Antibody variants against a SnoaL-like domain-containing protein

The target is a SnoaL-like domain-containing protein from Actinomycetes, and the sequence used here may be a single domain of it. The binding site lies mostly on beta strands, with neighbouring loops and a little helix, and mixes hydrophobic and polar side chains.

Target sequence: MADWHWELFQDDLLDGLPVTARAETERLANEIAVRESMVFLEGAAYTGPGPGVRTESRGLLMLTFLTDVRGERIVVVQVSWFG

Starting antibody Fv: VH: EVQLVESGGGLVQPGGSLRLSCAASGFTLNNGFTNWVRQAPGKGLEWVGEIIIVGDLSTTHYAESVKGRFTISRDDSKNSLYLQMNSLKTEDTAVYYCARREFGAIVIGHFRHTDFPWGQGTTVTVSS VL: DIVMTQTPLSLSVTPGQPASISCKSSQSNELDFLFQILNWVLQKPGQSPQRLIYELSNRDSGVPDRFSGSGSGTDFTLKISRVEAEDVGVYYCMQKMTPLTFGQGTKLEIK

Antibody residues are marked VH or VL and numbered sequentially along each chain, without a standard antibody scheme. All structures and binding effects here are computed predictions, not experimental measurements. Each candidate is built on, and compared with, the best design so far, called the template.

1. What does VH Asn31Leu do in CDR-H1, where the asparagine rests against target Phe9? The candidate ranks about level with the starting design, which remains the template. The antibody takes a different pose, and the leucine finds no lasting contact, so the extra hydrophobic surface appears to go unused.

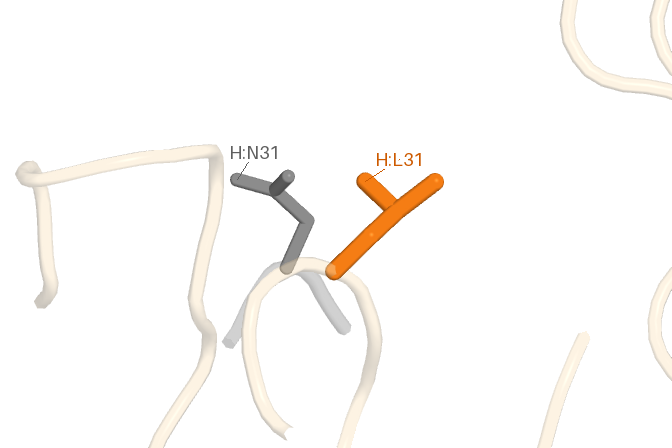
VH Asn31Leu is shown with the old side chain in gray and the new one in orange, while target residues, in views that include them, are blue. Throughout, dashed lines are the polar contacts of just the one model drawn; a bond that most other predictions lack is treated as absent in the text.

2. How does the charge reversal VL Glu30Lys fare, at a CDR-L1 position that only grazes target Ser57? It is predicted to bind worse and is dropped. No reliable pose emerges, so contacts cannot explain the result, though a long, positively charged side chain may be unwelcome at this spot.

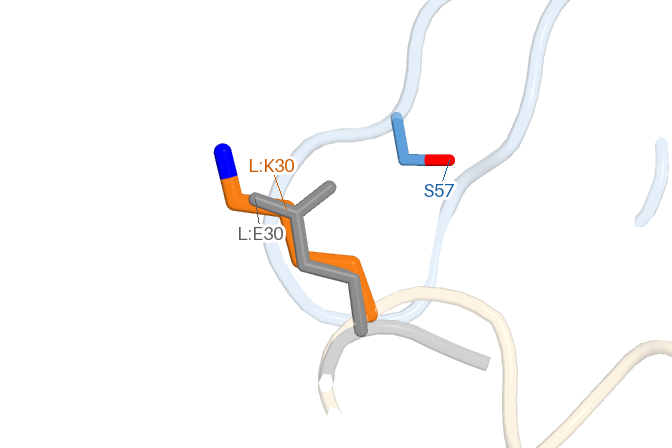
VL Glu30Lys is shown with target Ser57.

3. What if VL Glu30Ala trims away that same glutamate beside target Ser57? The change is predicted to be harmless but brings no gain, and the template stays. Alanine makes no steady contact, and VH Ala105 loses its packing against target Leu17. Since the glutamate is dispensable here, the lysine's penalty probably comes from what lysine adds.

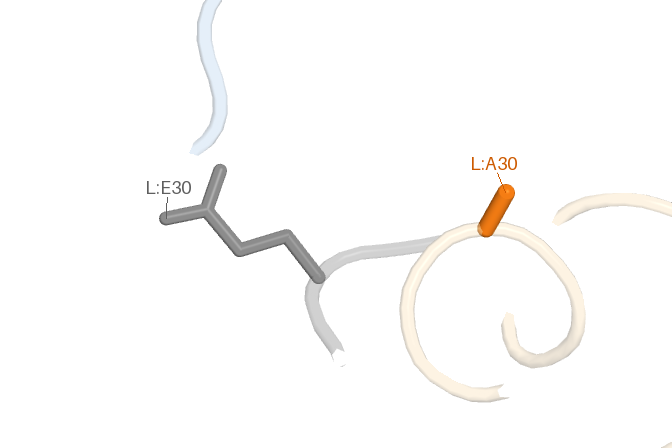
VL Glu30Ala is shown with no target residue close enough to draw.

4. Does VL Met97Val matter in CDR-L3, where the methionine lies against target Met62? Predicted binding is about the same, and the change is not kept. The shorter valine hardly reaches Met62, while VH Val54 gains contact with target Phe9, and VH Thr59 meets target Val53 and hydrogen-bonds to its backbone. These gains may offset the loss.

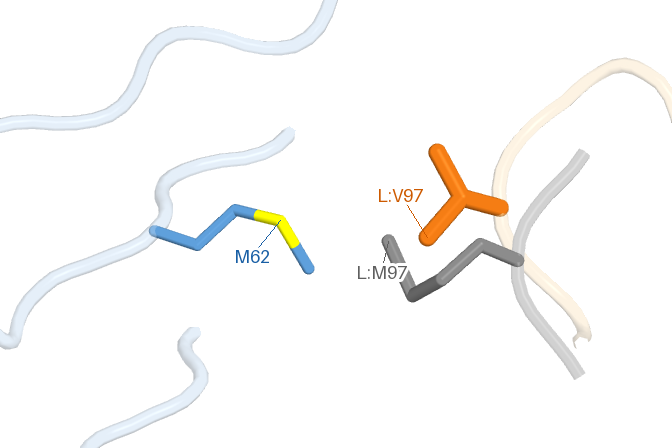
VL Met97Val appears beside target Met62.

5. What follows from VL Ile37Phe, which replaces a CDR-L1 isoleucine touching target Phe82? This candidate is expected to be a stronger binder and becomes the template. The phenylalanine settles against target Met62, and VL Gln36 gains a hydrogen bond to target Ser80, although VH Val107 leaves target Leu17. Aromatic rings pair well with methionine, which, along with the new bond, may explain the gain.

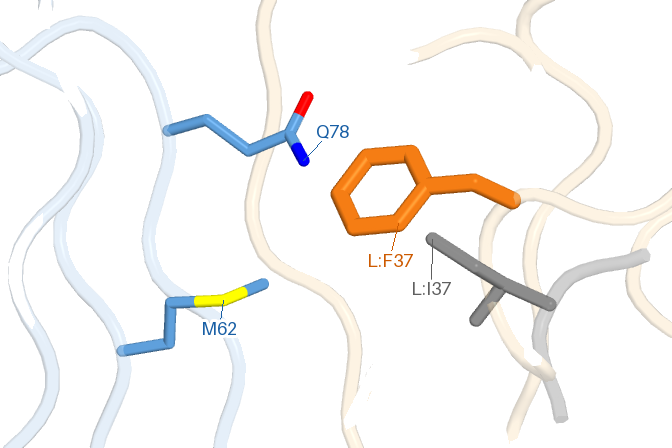
VL Ile37Phe is shown with target Met62 and Gln78.

6. What is the effect of VH Gly104Leu in CDR-H3, where the glycine forms backbone hydrogen bonds with target Val77 and Val79? The candidate ranks far worse and is discarded. It cannot be placed on the target with confidence. Such strand-like pairing brings two backbones close together, and here it probably leaves no room for a leucine side chain.

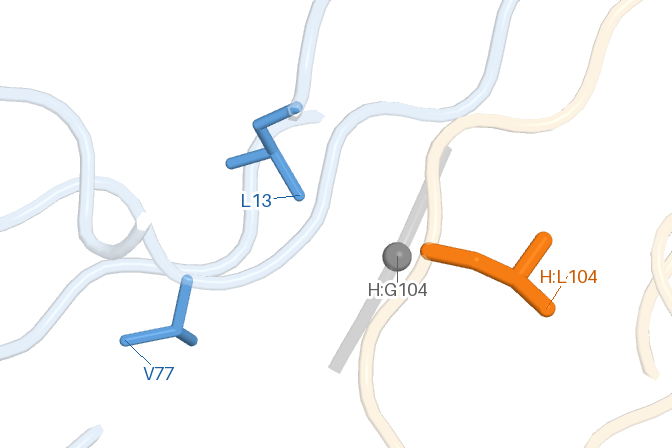
VH Gly104Leu is shown with target Leu13 and Val77.

7. How does CDR-H2 take VH Leu57Asn, at a leucine that leans on target Leu66 and Asp68? Binding is predicted to be much weaker, so the leucine stays. There is no dependable pose to inspect. Asparagine is similar in size but polar, which suggests that hydrophobic contact with target Leu66 matters.

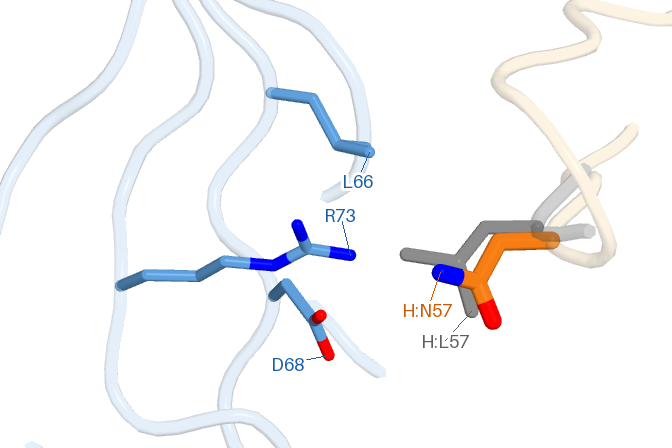
VH Leu57Asn appears with target Leu66, Asp68 and Arg73.

8. What happens when VH Phe103Met replaces the CDR-H3 ring lying against target Phe9 and Val77? The change is predicted to be harmful and is left behind. The pose shifts, and the methionine merely brushes target Thr55. Hydrophobicity alone seems insufficient, perhaps because a broad, rigid ring spans the two target residues better than a flexible chain does.

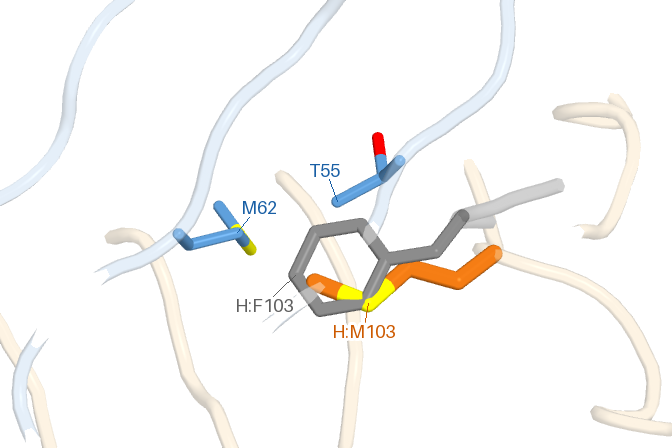
VH Phe103Met is shown with target Thr55 and Met62.

9. Where does VH Arg101Tyr rank, given that this CDR-H3 arginine hydrogen-bonds to target Gln78? It ranks far worse than the template and is rejected. With no trustworthy pose, the cause is uncertain. Tyrosine can also donate a hydrogen bond, but its stiff ring probably cannot reproduce arginine's reach and geometry.

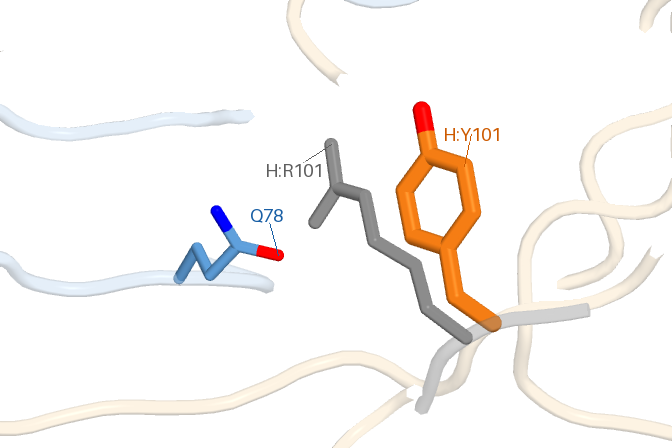
VH Arg101Tyr appears beside target Gln78.

10. What about VH Gly104Asn, which puts a polar residue at the glycine paired with target Val77 and Val79? This candidate is expected to be a much weaker binder and is not kept. Again no convincing pose forms. With both a polar and a hydrophobic replacement faring badly, the position likely needs glycine's small size or backbone freedom.

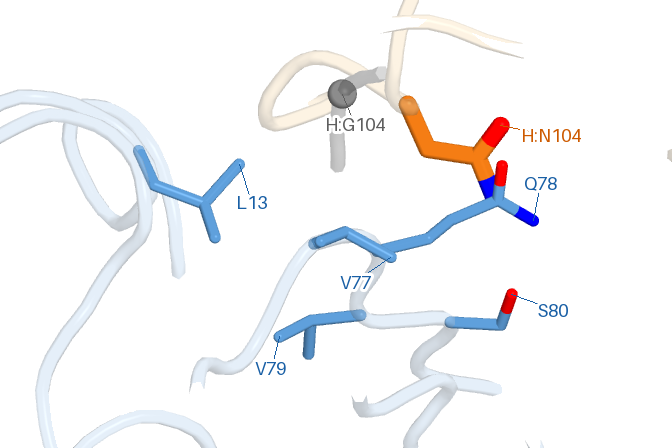
VH Gly104Asn is shown with target Leu13, Val77, Gln78, Val79 and Ser80.

11. What comes of VH Ile52Val, which removes one carbon from a CDR-H2 residue touching target Val53? The candidate is predicted to bind more tightly and takes over as the template. Valine keeps the contact, and elsewhere VL Leu31 now meets target Leu60. The smaller side chain may let the antibody seat more comfortably, though the local contacts show no clear cause.

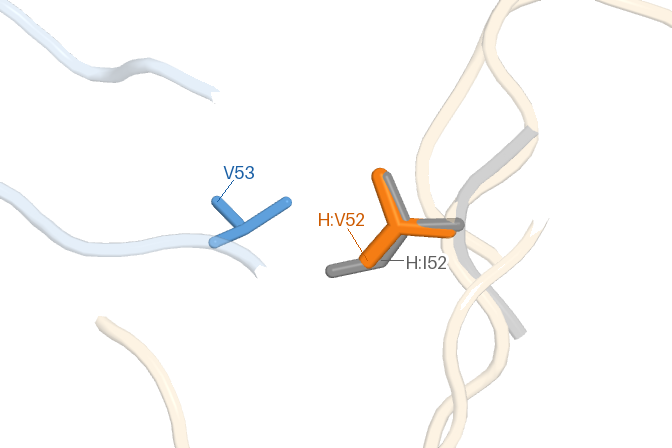
VH Ile52Val appears beside target Val53.

12. How does VL Leu31Lys play out, placing a charge where the CDR-L1 leucine now touches target Leu60? It is predicted to be helpful and is carried into the template. The lysine has no stable target contact, but VL Glu30 and VL Met97 pick up contacts with target Met62, and VL Phe33 with target Leu61. The benefit looks indirect, perhaps from the loop resettling around a residue that prefers water.

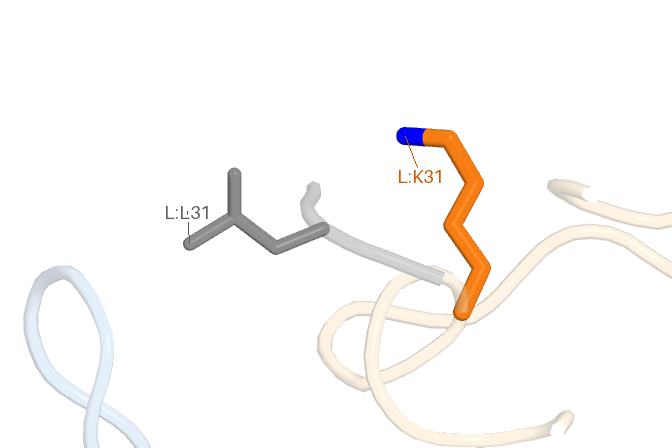
VL Leu31Lys is shown with no target residue near enough to draw.

13. What does VL Phe37Leu do where the ring sits on target Met62? The candidate is predicted to bind worse, and phenylalanine is retained. Leucine still touches Met62, but the contacts just gained by VL Glu30, VL Phe33 and VL Met97 disappear, with the last meeting target Thr55 instead. The ring seems to support the surrounding packing better than leucine or isoleucine.

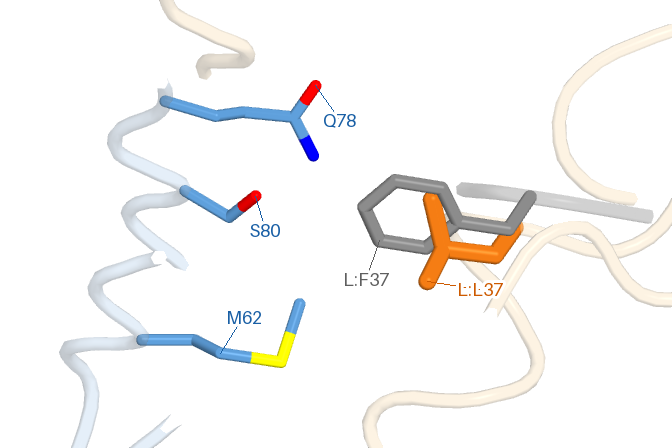
VL Phe37Leu is shown with target Met62, Gln78 and Ser80.

14. Does VH Phe33Tyr make a difference by adding a hydroxyl to the CDR-H1 ring that, in the template, lies against target Thr64? It ranks worse and is set aside. Tyrosine only skims target Thr64, Val77 and Gln78. The hydroxyl may crowd the site or be costly to bury without a hydrogen-bond partner.

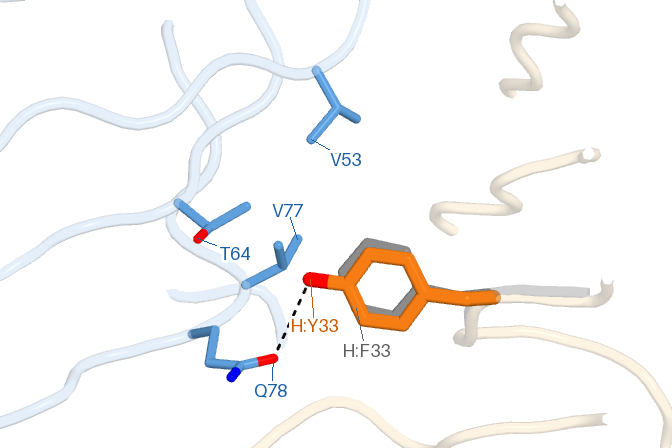
VH Phe33Tyr appears with target Val53, Thr64, Val77 and Gln78.

15. What results from VH Ile108Tyr, at a CDR-H3 residue that pairs with the backbone of target Trp81 and touches target Phe82? Predicted binding is essentially unchanged, and the template keeps isoleucine. Tyrosine preserves both interactions, probably because the hydrogen bond needs only the main chain and either side chain can lie against the target's ring.

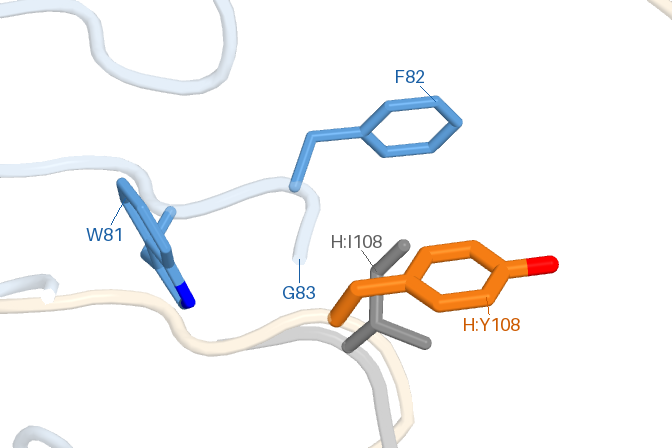
VH Ile108Tyr is shown with target Trp81, Phe82 and Gly83.

16. How does CDR-H3 respond to VH Ala105Pro, where alanine lightly touches target Leu13, Leu17, Gln78 and Val79? The change is predicted to be very harmful and is not adopted. The pose shifts and proline just grazes Val79. Although VH Ile108 gains contact with target Leu17, VH Gly104 loses its backbone bond to target Val79, and VH Ile106 loses those to target Val79 and Trp81. Proline's constrained backbone and missing amide hydrogen likely disrupt the strand pairing.

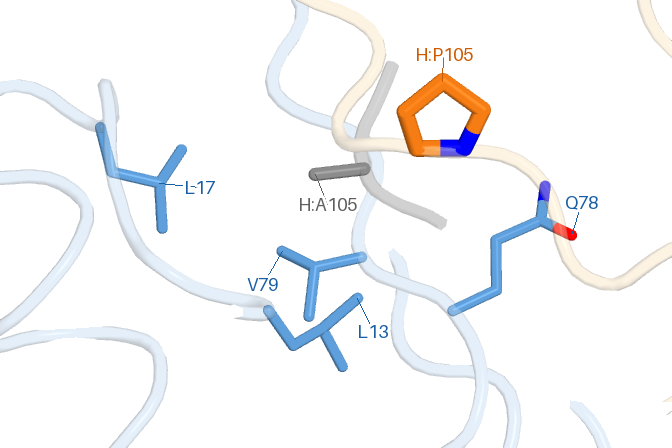
VH Ala105Pro appears with target Leu13, Leu17, Gln78 and Val79.

The best design overall is candidate 12, which combines VL Ile37Phe, VH Ile52Val and VL Leu31Lys. It ranks far better than the start, and its interface is predicted with confidence.

Final sequence: VH: EVQLVESGGGLVQPGGSLRLSCAASGFTLNNGFTNWVRQAPGKGLEWVGEIVIVGDLSTTHYAESVKGRFTISRDDSKNSLYLQMNSLKTEDTAVYYCARREFGAIVIGHFRHTDFPWGQGTTVTVSS VL: DIVMTQTPLSLSVTPGQPASISCKSSQSNEKDFLFQFLNWVLQKPGQSPQRLIYELSNRDSGVPDRFSGSGSGTDFTLKISRVEAEDVGVYYCMQKMTPLTFGQGTKLEIK

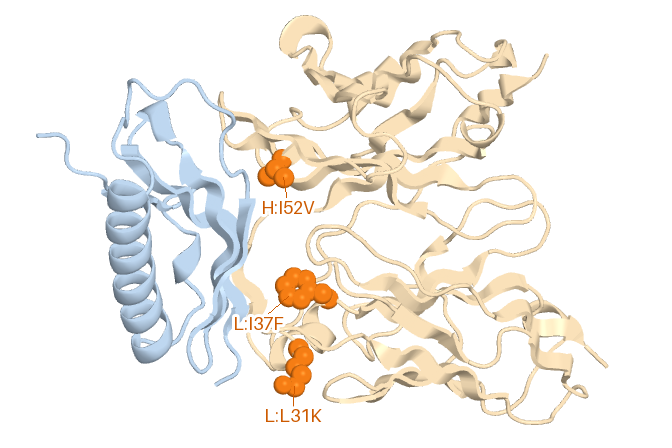
The final complex is shown with the target in pale blue, the antibody in pale orange and the side chains that differ from the start as orange spheres.

Against this target, the predictions favor a CDR-H3 that runs alongside the target's strand, with VH Gly104, VH Ile106 and VH Ile108 bonding to the backbone of target Val77, Val79 and Trp81. They favor glycine at VH 104 and disfavor proline at VH 105, while VH 108 accepts isoleucine or tyrosine. Nearby, they prefer arginine at VH 101 for target Gln78, and phenylalanine over methionine at VH 103 for target Phe9 and Val77.

Around that core, the preferred contacts are largely hydrophobic and sensitive to shape: VH Val52 on target Val53, VH Leu57 on target Leu66, VH Phe33 on target Thr64, and VL Phe37 on target Met62. VH Val54 and VL Phe33 also pack broadly in the final model, though no candidate tests them. The predictions argue against a polar asparagine at VH 57 and an added hydroxyl at VH 33. The effect of charge depends on position, with lysine favored at VL 31, where it makes no steady target contact, and disfavored next door at VL 30.